Biochemist: What is the target, and where does the binder sit?

Structural biologist: It is a DUF6968 domain-containing protein from Rhodobacterales. A nanobody is modelled against a largely helical patch and its neighbouring strands and loops. Every structure and binding change here is a computer prediction, with no lab measurement behind it.

Biochemist: The target sequence is: MGEPFVVRVYQIDGQDVECRFFQPKKDRGDYLCRYEIDLQGKPRIFHGYGVDQVQALLLAMQNAHVDLLVLRDRSRRRVEWFGDENLGLPIADGIQDLAPKNSY

The starting nanobody, numbered sequentially rather than by an antibody scheme, is: QVQLVESGGGLVQAGGSLRLSCAASGSIFKYFSPGWYRQAPGKERELVAAITTNGYTNYADSVKGRFTISRDNAKNTVYLQMNSLKPEDTAVYYCNFRLGDDVDDDDDDFQYWGKGTPVTVSS

Co-folded model of the target and the binder:
């Protein structure tokens, strides 16, 4: 796995956790953007697919945002960015109730 | 917090039918891969049916042709239509919503479970 393309650091229960996005790469006619959330114990690894590099990155960011919101909701973890509940990522349609203060 | 509410279980004669429902609270339904699992007394919980995020269905061999999983996005609900029920289908049935399509991932942080609905099939 190559170097991350862009990285954001979140605080989860007071600990710094990297959220890493990798260069979108062509995959069977579409683009795939892999991401990792470096959770203590087992990293969360997934991706976004898009018709070009920009869409793949945007959808990866939306999926990472969903992961972080579910971690907050399901596991009751404190998930923050610069001390705020706003996580600064694009929000997926239909889940805005889990991130009422989201902005970017 | 997202909660899952199962309904439709009960007692039924062999050869009969039941329809299980699982309603999800909250708005995250479309990003999850829903599934049904069951656990008989003294046995491991097993996958019965799942729908992938792109809509493909997967069934345990023991239920193929008899059970049908479906979803209704407008109602945030997943269904299991169970036909031609047999005594070996007796179990507690659990609704599961998982981020991602990997049913073998055991990470509880990225999935939700219902409380279960018992199904008893008498001979």
């Amino acid at each position: 796995m190559g170097e991350p393309f862009v990285v954001r650091v979140y605080q989860i229960d007071g600990q710094d956790v990297e959220c890493r996005f990798f260069q979108p790469k062509k995959d069977r006619g579409d683009y795939l953007c892999r991401y990792e959330i470096d959770l203590q114990g087992k990293p969360r690894i997934f991706h976004g697919y898009g018709v070009d590099q920009v869409q793949a990155l945007l959808l990866a960011m939306q999926n990472a945002h969903v992961d972080l919101l579910v971690l907050r909701d399901r596991s009751r973890r404190r998930v923050e960015w610069f001390g705020d509940e706003n996580l600064g990522l694009p929000i997926a349609d239909g889940i805005q109730d889990l991130a009422p203060k989201n902005s970017y | 917090q997202v909660q899952l509410v199962e309904s439709g279980g009960g007692l039924v004669q062999a050869g009969g039918s039941l329809r299980l429902s699982c309603a999800a609270s909250g708005s995250i339904f479309k990003y999850f891969s829903p599934g049904w699992y069951r656990q008989a007394p003294g046995k491991e919980r097993e996958l019965v049916a799942a729908i992938t995020t792109n809509g493909y269905t997967n069934y345990a061999d023991s239920v193929k042709g008899r059970f049908t999983i479906s979803r209704d996005n407008a109602k945030n609900t997943v269904y299991l239509q169970m036909n031609s029920l047999k005594p070996e289908d007796t179990a507690v049935y659990y609704c599961n919503f998982r981020l991602g399509d990997d049913v073998d991932d055991d990470d509880d942080d990225f999935q939700y479970w219902g409380k279960g609905t018992p199904v008893t099939v008498s001979s």

The template is the best design so far. What about the candidate S27Q/K30R/Y31W?

Structural biologist: In the binder's CDR1, Ser27 hydrogen-bonds to target Gly94 and Asp97, Lys30 grazes Asp93, and Tyr31 lies against Ala92, Asp93 and Ile95. The predicted effect is neutral. Gln27 only rests on Gly94, while Trp31 reaches Val66 and preserves a hydrogen bond to Asp93's backbone, so another large aromatic seems acceptable.

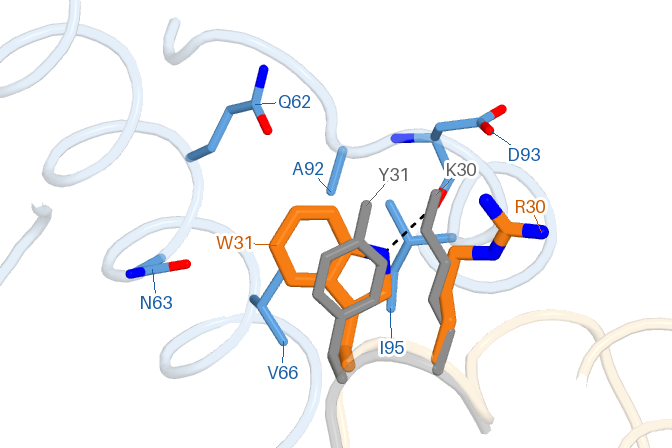
Y31W and K30R near target Val66, Ala92 and Asp93, with old side chains gray, new ones orange and the target blue. Only one of the repeated predictions is pictured each time, with dashes for its possible hydrogen bonds; a bond that most other predictions lack is treated as absent in the text.

Biochemist: And S27L/Y31N/D109Y?

Structural biologist: Besides the CDR1 swaps, this replaces CDR3's Asp109, which touches target Leu71 and hydrogen-bonds to Ser75. It comes out behind in the prediction, with no reliable placement. Lost hydrogen bonds or the missing ring at 31 could be responsible.

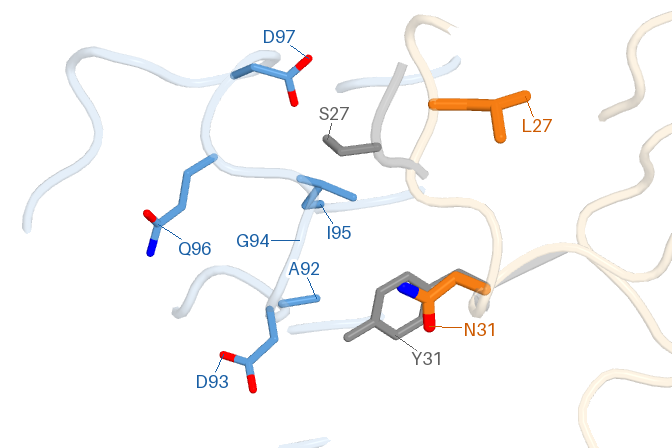
Y31N and S27L laid onto the template's pose, beside target Asp93, Gly94 and Asp97.

Biochemist: What about S27T/D108S?

Structural biologist: Ser27 bonds to the target's Gly94 loop, and Asp108 has a backbone hydrogen bond with target Arg74. The prediction stays level. Thr27, which retains a hydroxyl, still bonds to Gly94 and Asp97, while Ser108 only brushes Arg74.

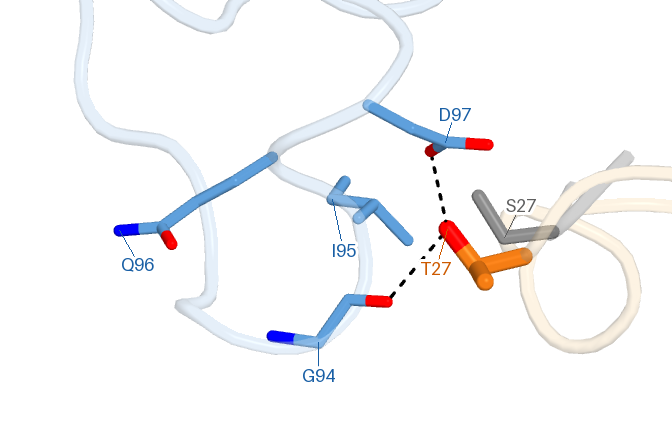
S27T beside target Gly94 and Asp97.

Biochemist: And K30R/Y31H/F110N?

Structural biologist: Alongside Lys30 and Tyr31 near target Asp93, this swaps CDR3's Phe110, which nestles against Leu39, Arg44 and Asp67. The predicted effect is negative, and the pose is uncertain. Arg30 was tolerated earlier, so suspicion falls on the smaller, polar replacements for the aromatics.

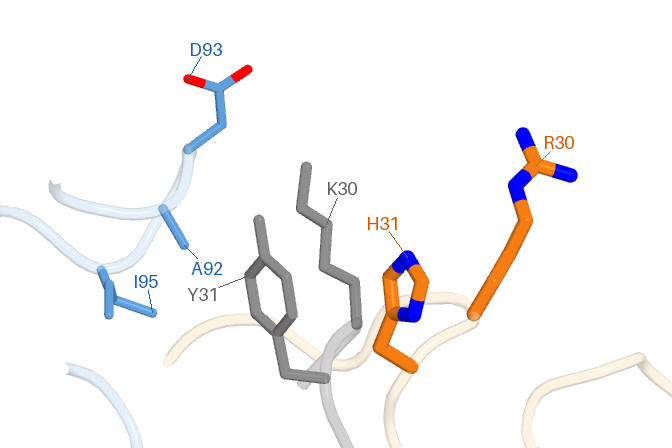
Y31H and K30R laid onto the template's pose, near target Ala92, Asp93 and Ile95.

Biochemist: How does S27N/F110A fare?

Structural biologist: Ser27 bonds to target Asp97, and Phe110 covers Leu39. This candidate comes out behind in the prediction, without a dependable pose. Alanine probably leaves the ring's space empty, though Asn27 may contribute.

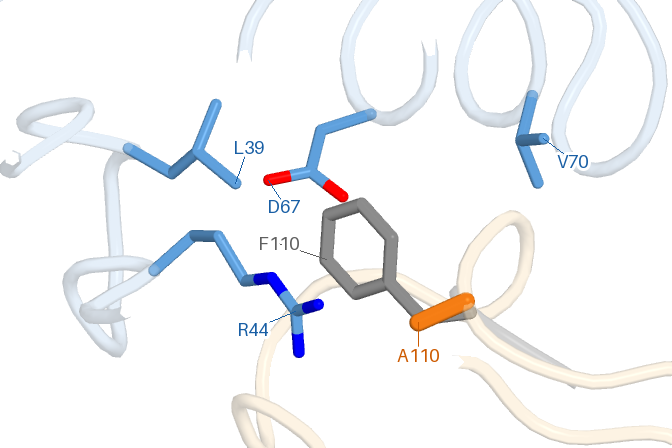
F110A laid onto the template's pose, facing target Leu39, Arg44 and Asp67.

Biochemist: And G26R/D109G?

Structural biologist: Gly26 skims target Asp97, while Asp109 engages Leu71 and Ser75. The predicted effect is negative, with no settled pose. Glycine cannot supply aspartate's side-chain contacts, and arginine may strain CDR1.

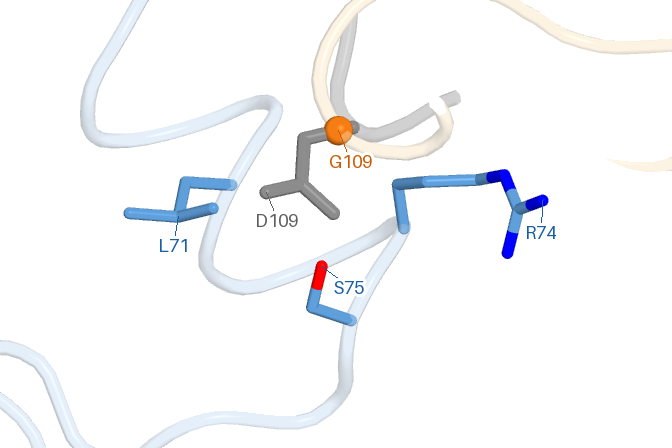
D109G beside target Leu71, Arg74 and Ser75.

Biochemist: What about S27Q/K30I?

Structural biologist: Ser27 bonds to target Gly94 and Asp97, and Lys30 hardly reaches Asp93. The pair comes out ahead in the prediction and becomes the template. Gln27 lies against Gly94 and Ile95, while Ile30 has no lasting contact. Gln27 also appeared in a neutral candidate, so the contacts don't clearly explain the gain.

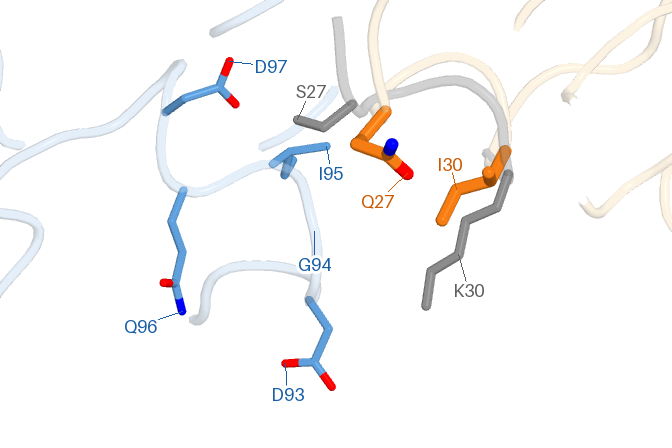
S27Q and K30I near target Asp93, Gly94 and Ile95.

Biochemist: And L99W/F110W?

Structural biologist: CDR3's Leu99 sits on target Val66, Asp67 and Val70, and Phe110 now touches Leu71 too. The predicted effect is strongly negative. No convincing pose emerges, perhaps because the tryptophans overcrowd the helix surface.

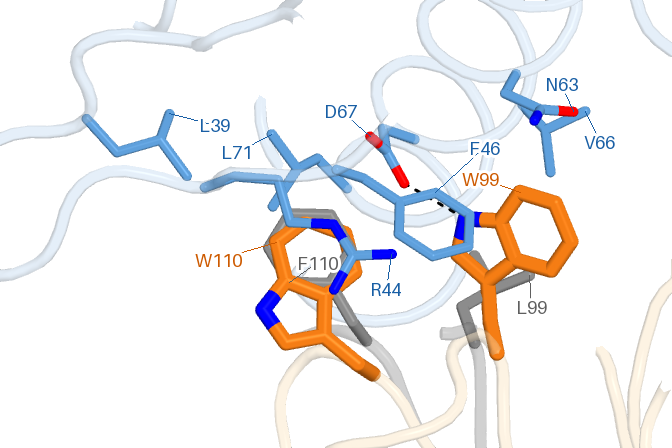
F110W and L99W among target Leu39, Arg44, Val66 and Asp67.

Biochemist: How about I28L/G100F?

Structural biologist: Ile28 contacts target Val66, Ile95 and Leu98, while Gly100 just skirts Arg44 and Phe46. The predicted effect is positive, so both swaps enter the template. Leu28 keeps Ile95 and Leu98, and Phe100 meets Phe46, Asn63 and Val66. Extra hydrophobic burial might help, but neither swap is isolated.

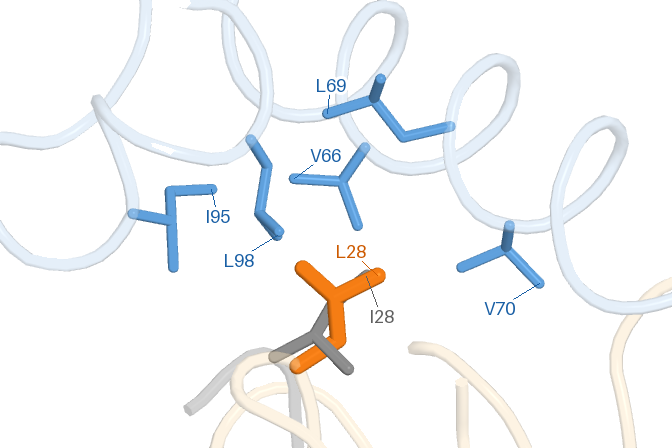
I28L beside target Val66, Ile95 and Leu98.

Biochemist: And Y31M/D106M?

Structural biologist: Tyr31 now rests on target Val66 and Ile95, and Asp106 grazes Lys42. The candidate comes out behind in the prediction. The binder shifts, Met31 moves to Phe46, Asn63 and Val66, Leu28 loses Ile95, and Met106 finds no stable partner. Tyrosine's ring may help hold CDR1 in place.

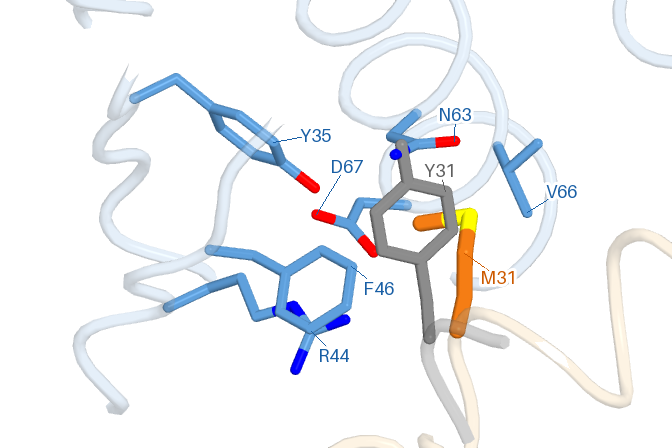
Y31M near target Phe46, Asn63 and Val66, with the old binder laid onto the new pose.

Biochemist: What of Q27S/F100G/Q111L?

Structural biologist: Gln27 now bonds to target Asp97, Phe100 lies on Phe46, and Gln111 has a backbone hydrogen bond with Arg74. The predicted effect is negligible. Ser27 and Gly100 contribute little contact, and Leu111 preserves the backbone bond. Phe100's ring therefore looks dispensable.

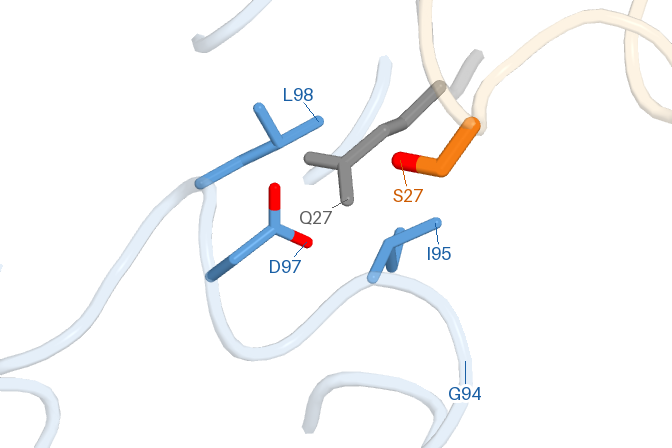
Q27S beside target Gly94, Asp97 and Leu98.

Biochemist: And D102G/D107R/Q111R?

Structural biologist: Both aspartates form salt bridges with target Arg44, and Gln111 bonds to Arg74. This comes out far behind in the prediction, lacking a credible pose. Trading negative charge for positive beside the target's arginines plausibly causes repulsion.

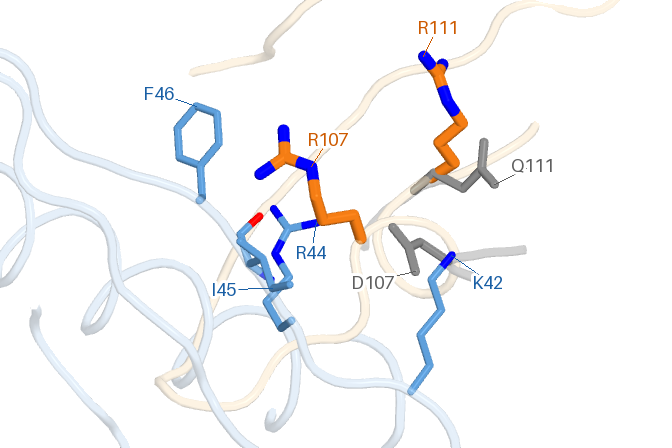
D107R and Q111R laid onto the template's pose, with target Lys42 and Arg44.

Biochemist: How does L99M/D106Q/Q111Y do?

Structural biologist: Leu99 covers target Val66, Asp67 and Val70, Asp106 brushes Lys42, and Gln111 meets Arg74. The predicted effect is sharply negative, and the placement is unreliable. Leucine's branched shape may matter, or tyrosine may not fit at 111.

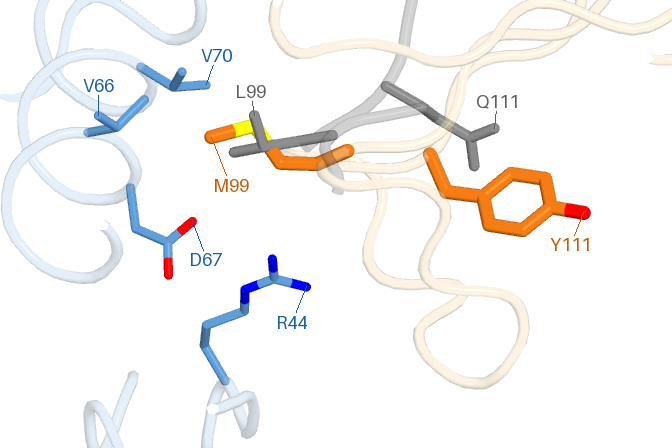
L99M and Q111Y with target Val66, Asp67 and Val70.

Biochemist: And F100G/D107Q/D108E?

Structural biologist: Phe100 contacts target Phe46, Asn63 and Val66, Asp107 pairs with Arg44, and Asp108 now scarcely touches Arg74. The candidate comes out ahead in the prediction and is the new template. Gly100 makes little contact, Gln107 hydrogen-bonds to the backbone of Lys42 and Pro43, and Glu108 regains the backbone bond with Arg74. The longer side chains may seat CDR3 better.

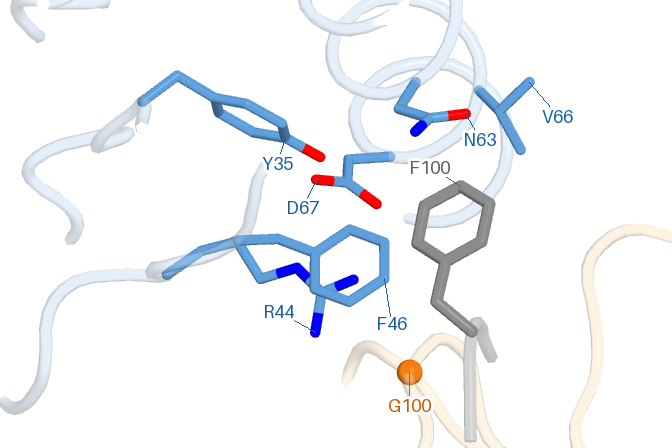
F100G near target Phe46, Asn63 and Val66.

Biochemist: What about N54K/R98K/V103I?

Structural biologist: Neither CDR2's Asn54 nor CDR3's Arg98 and Val103 holds a steady target contact. The predicted effect is positive, and all are carried forward. The replacements also stay clear of the target, although binder Asp101 gains Phe46 and Leu99 loses Val66. Any benefit is presumably indirect.

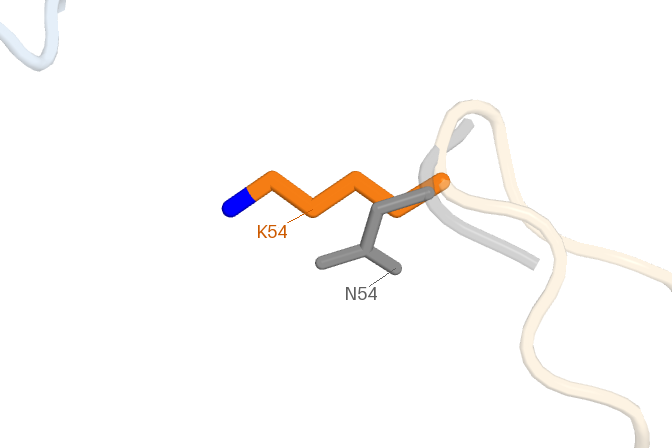
N54K, with no target residue close enough to be drawn.

Biochemist: And F32L/F110D/Q111Y?

Structural biologist: Phe32 skims target Val70, Phe110 lies among Leu39, Arg44, Asp67 and Leu71, and Gln111 bonds to Arg74. It comes out well behind in the prediction, with no trustworthy pose. Aspartate probably suits neither the leucines nor Asp67, though Tyr111 is again a suspect.

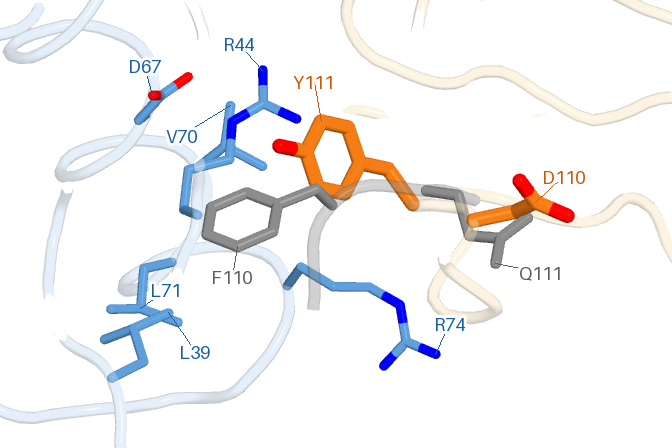
F110D and Q111Y laid onto the template's pose, near target Leu39, Asp67, Leu71 and Arg74.

Biochemist: Which design is best overall?

Structural biologist: The one carrying S27Q/I28L/K30I/N54K/R98K/V103I/D107Q/D108E comes out far ahead of the start in the prediction, with a confidently modelled interface. Its sequence is: QVQLVESGGGLVQAGGSLRLSCAASGQLFIYFSPGWYRQAPGKERELVAAITTKGYTNYADSVKGRFTISRDNAKNTVYLQMNSLKPEDTAVYYCNFKLGDDIDDDQEDFQYWGKGTPVTVSS

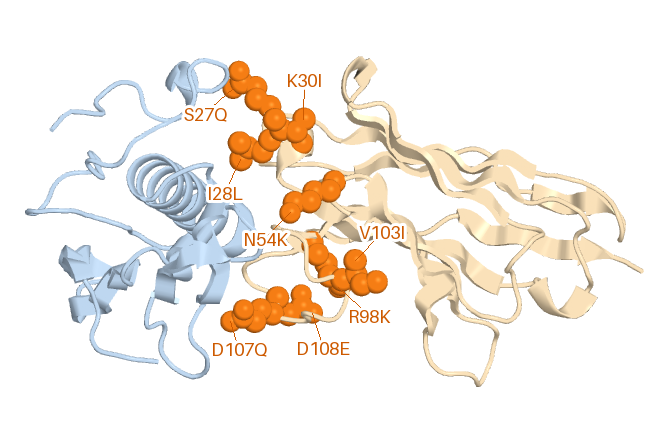
The final complex, target pale blue and binder pale orange, with changed side chains as orange spheres.

Biochemist: So what does this target want from a binder?

Structural biologist: The predictions favor hydrophobic contact around its helix: binder Leu28 and Tyr31 on target Val66 and Ile95, Leu99 and Tyr112 on Val70, and Phe110 between Leu39 and Leu71. Around that, they favor polar and acidic partners: Gln27 for target Asp97, Asp105 for Arg44, Gln107 for the Lys42 backbone, Glu108 for Arg74 and Asp109 for Ser75. The binder's first residues also bond to target Asp73.

They disfavor added positive charge in CDR3's acidic stretch, losing the large aromatic at 31, tyrosine at 111, and replacing Leu99, Asp109 or Phe110. Those swaps always came with others, so each individual role remains an inference.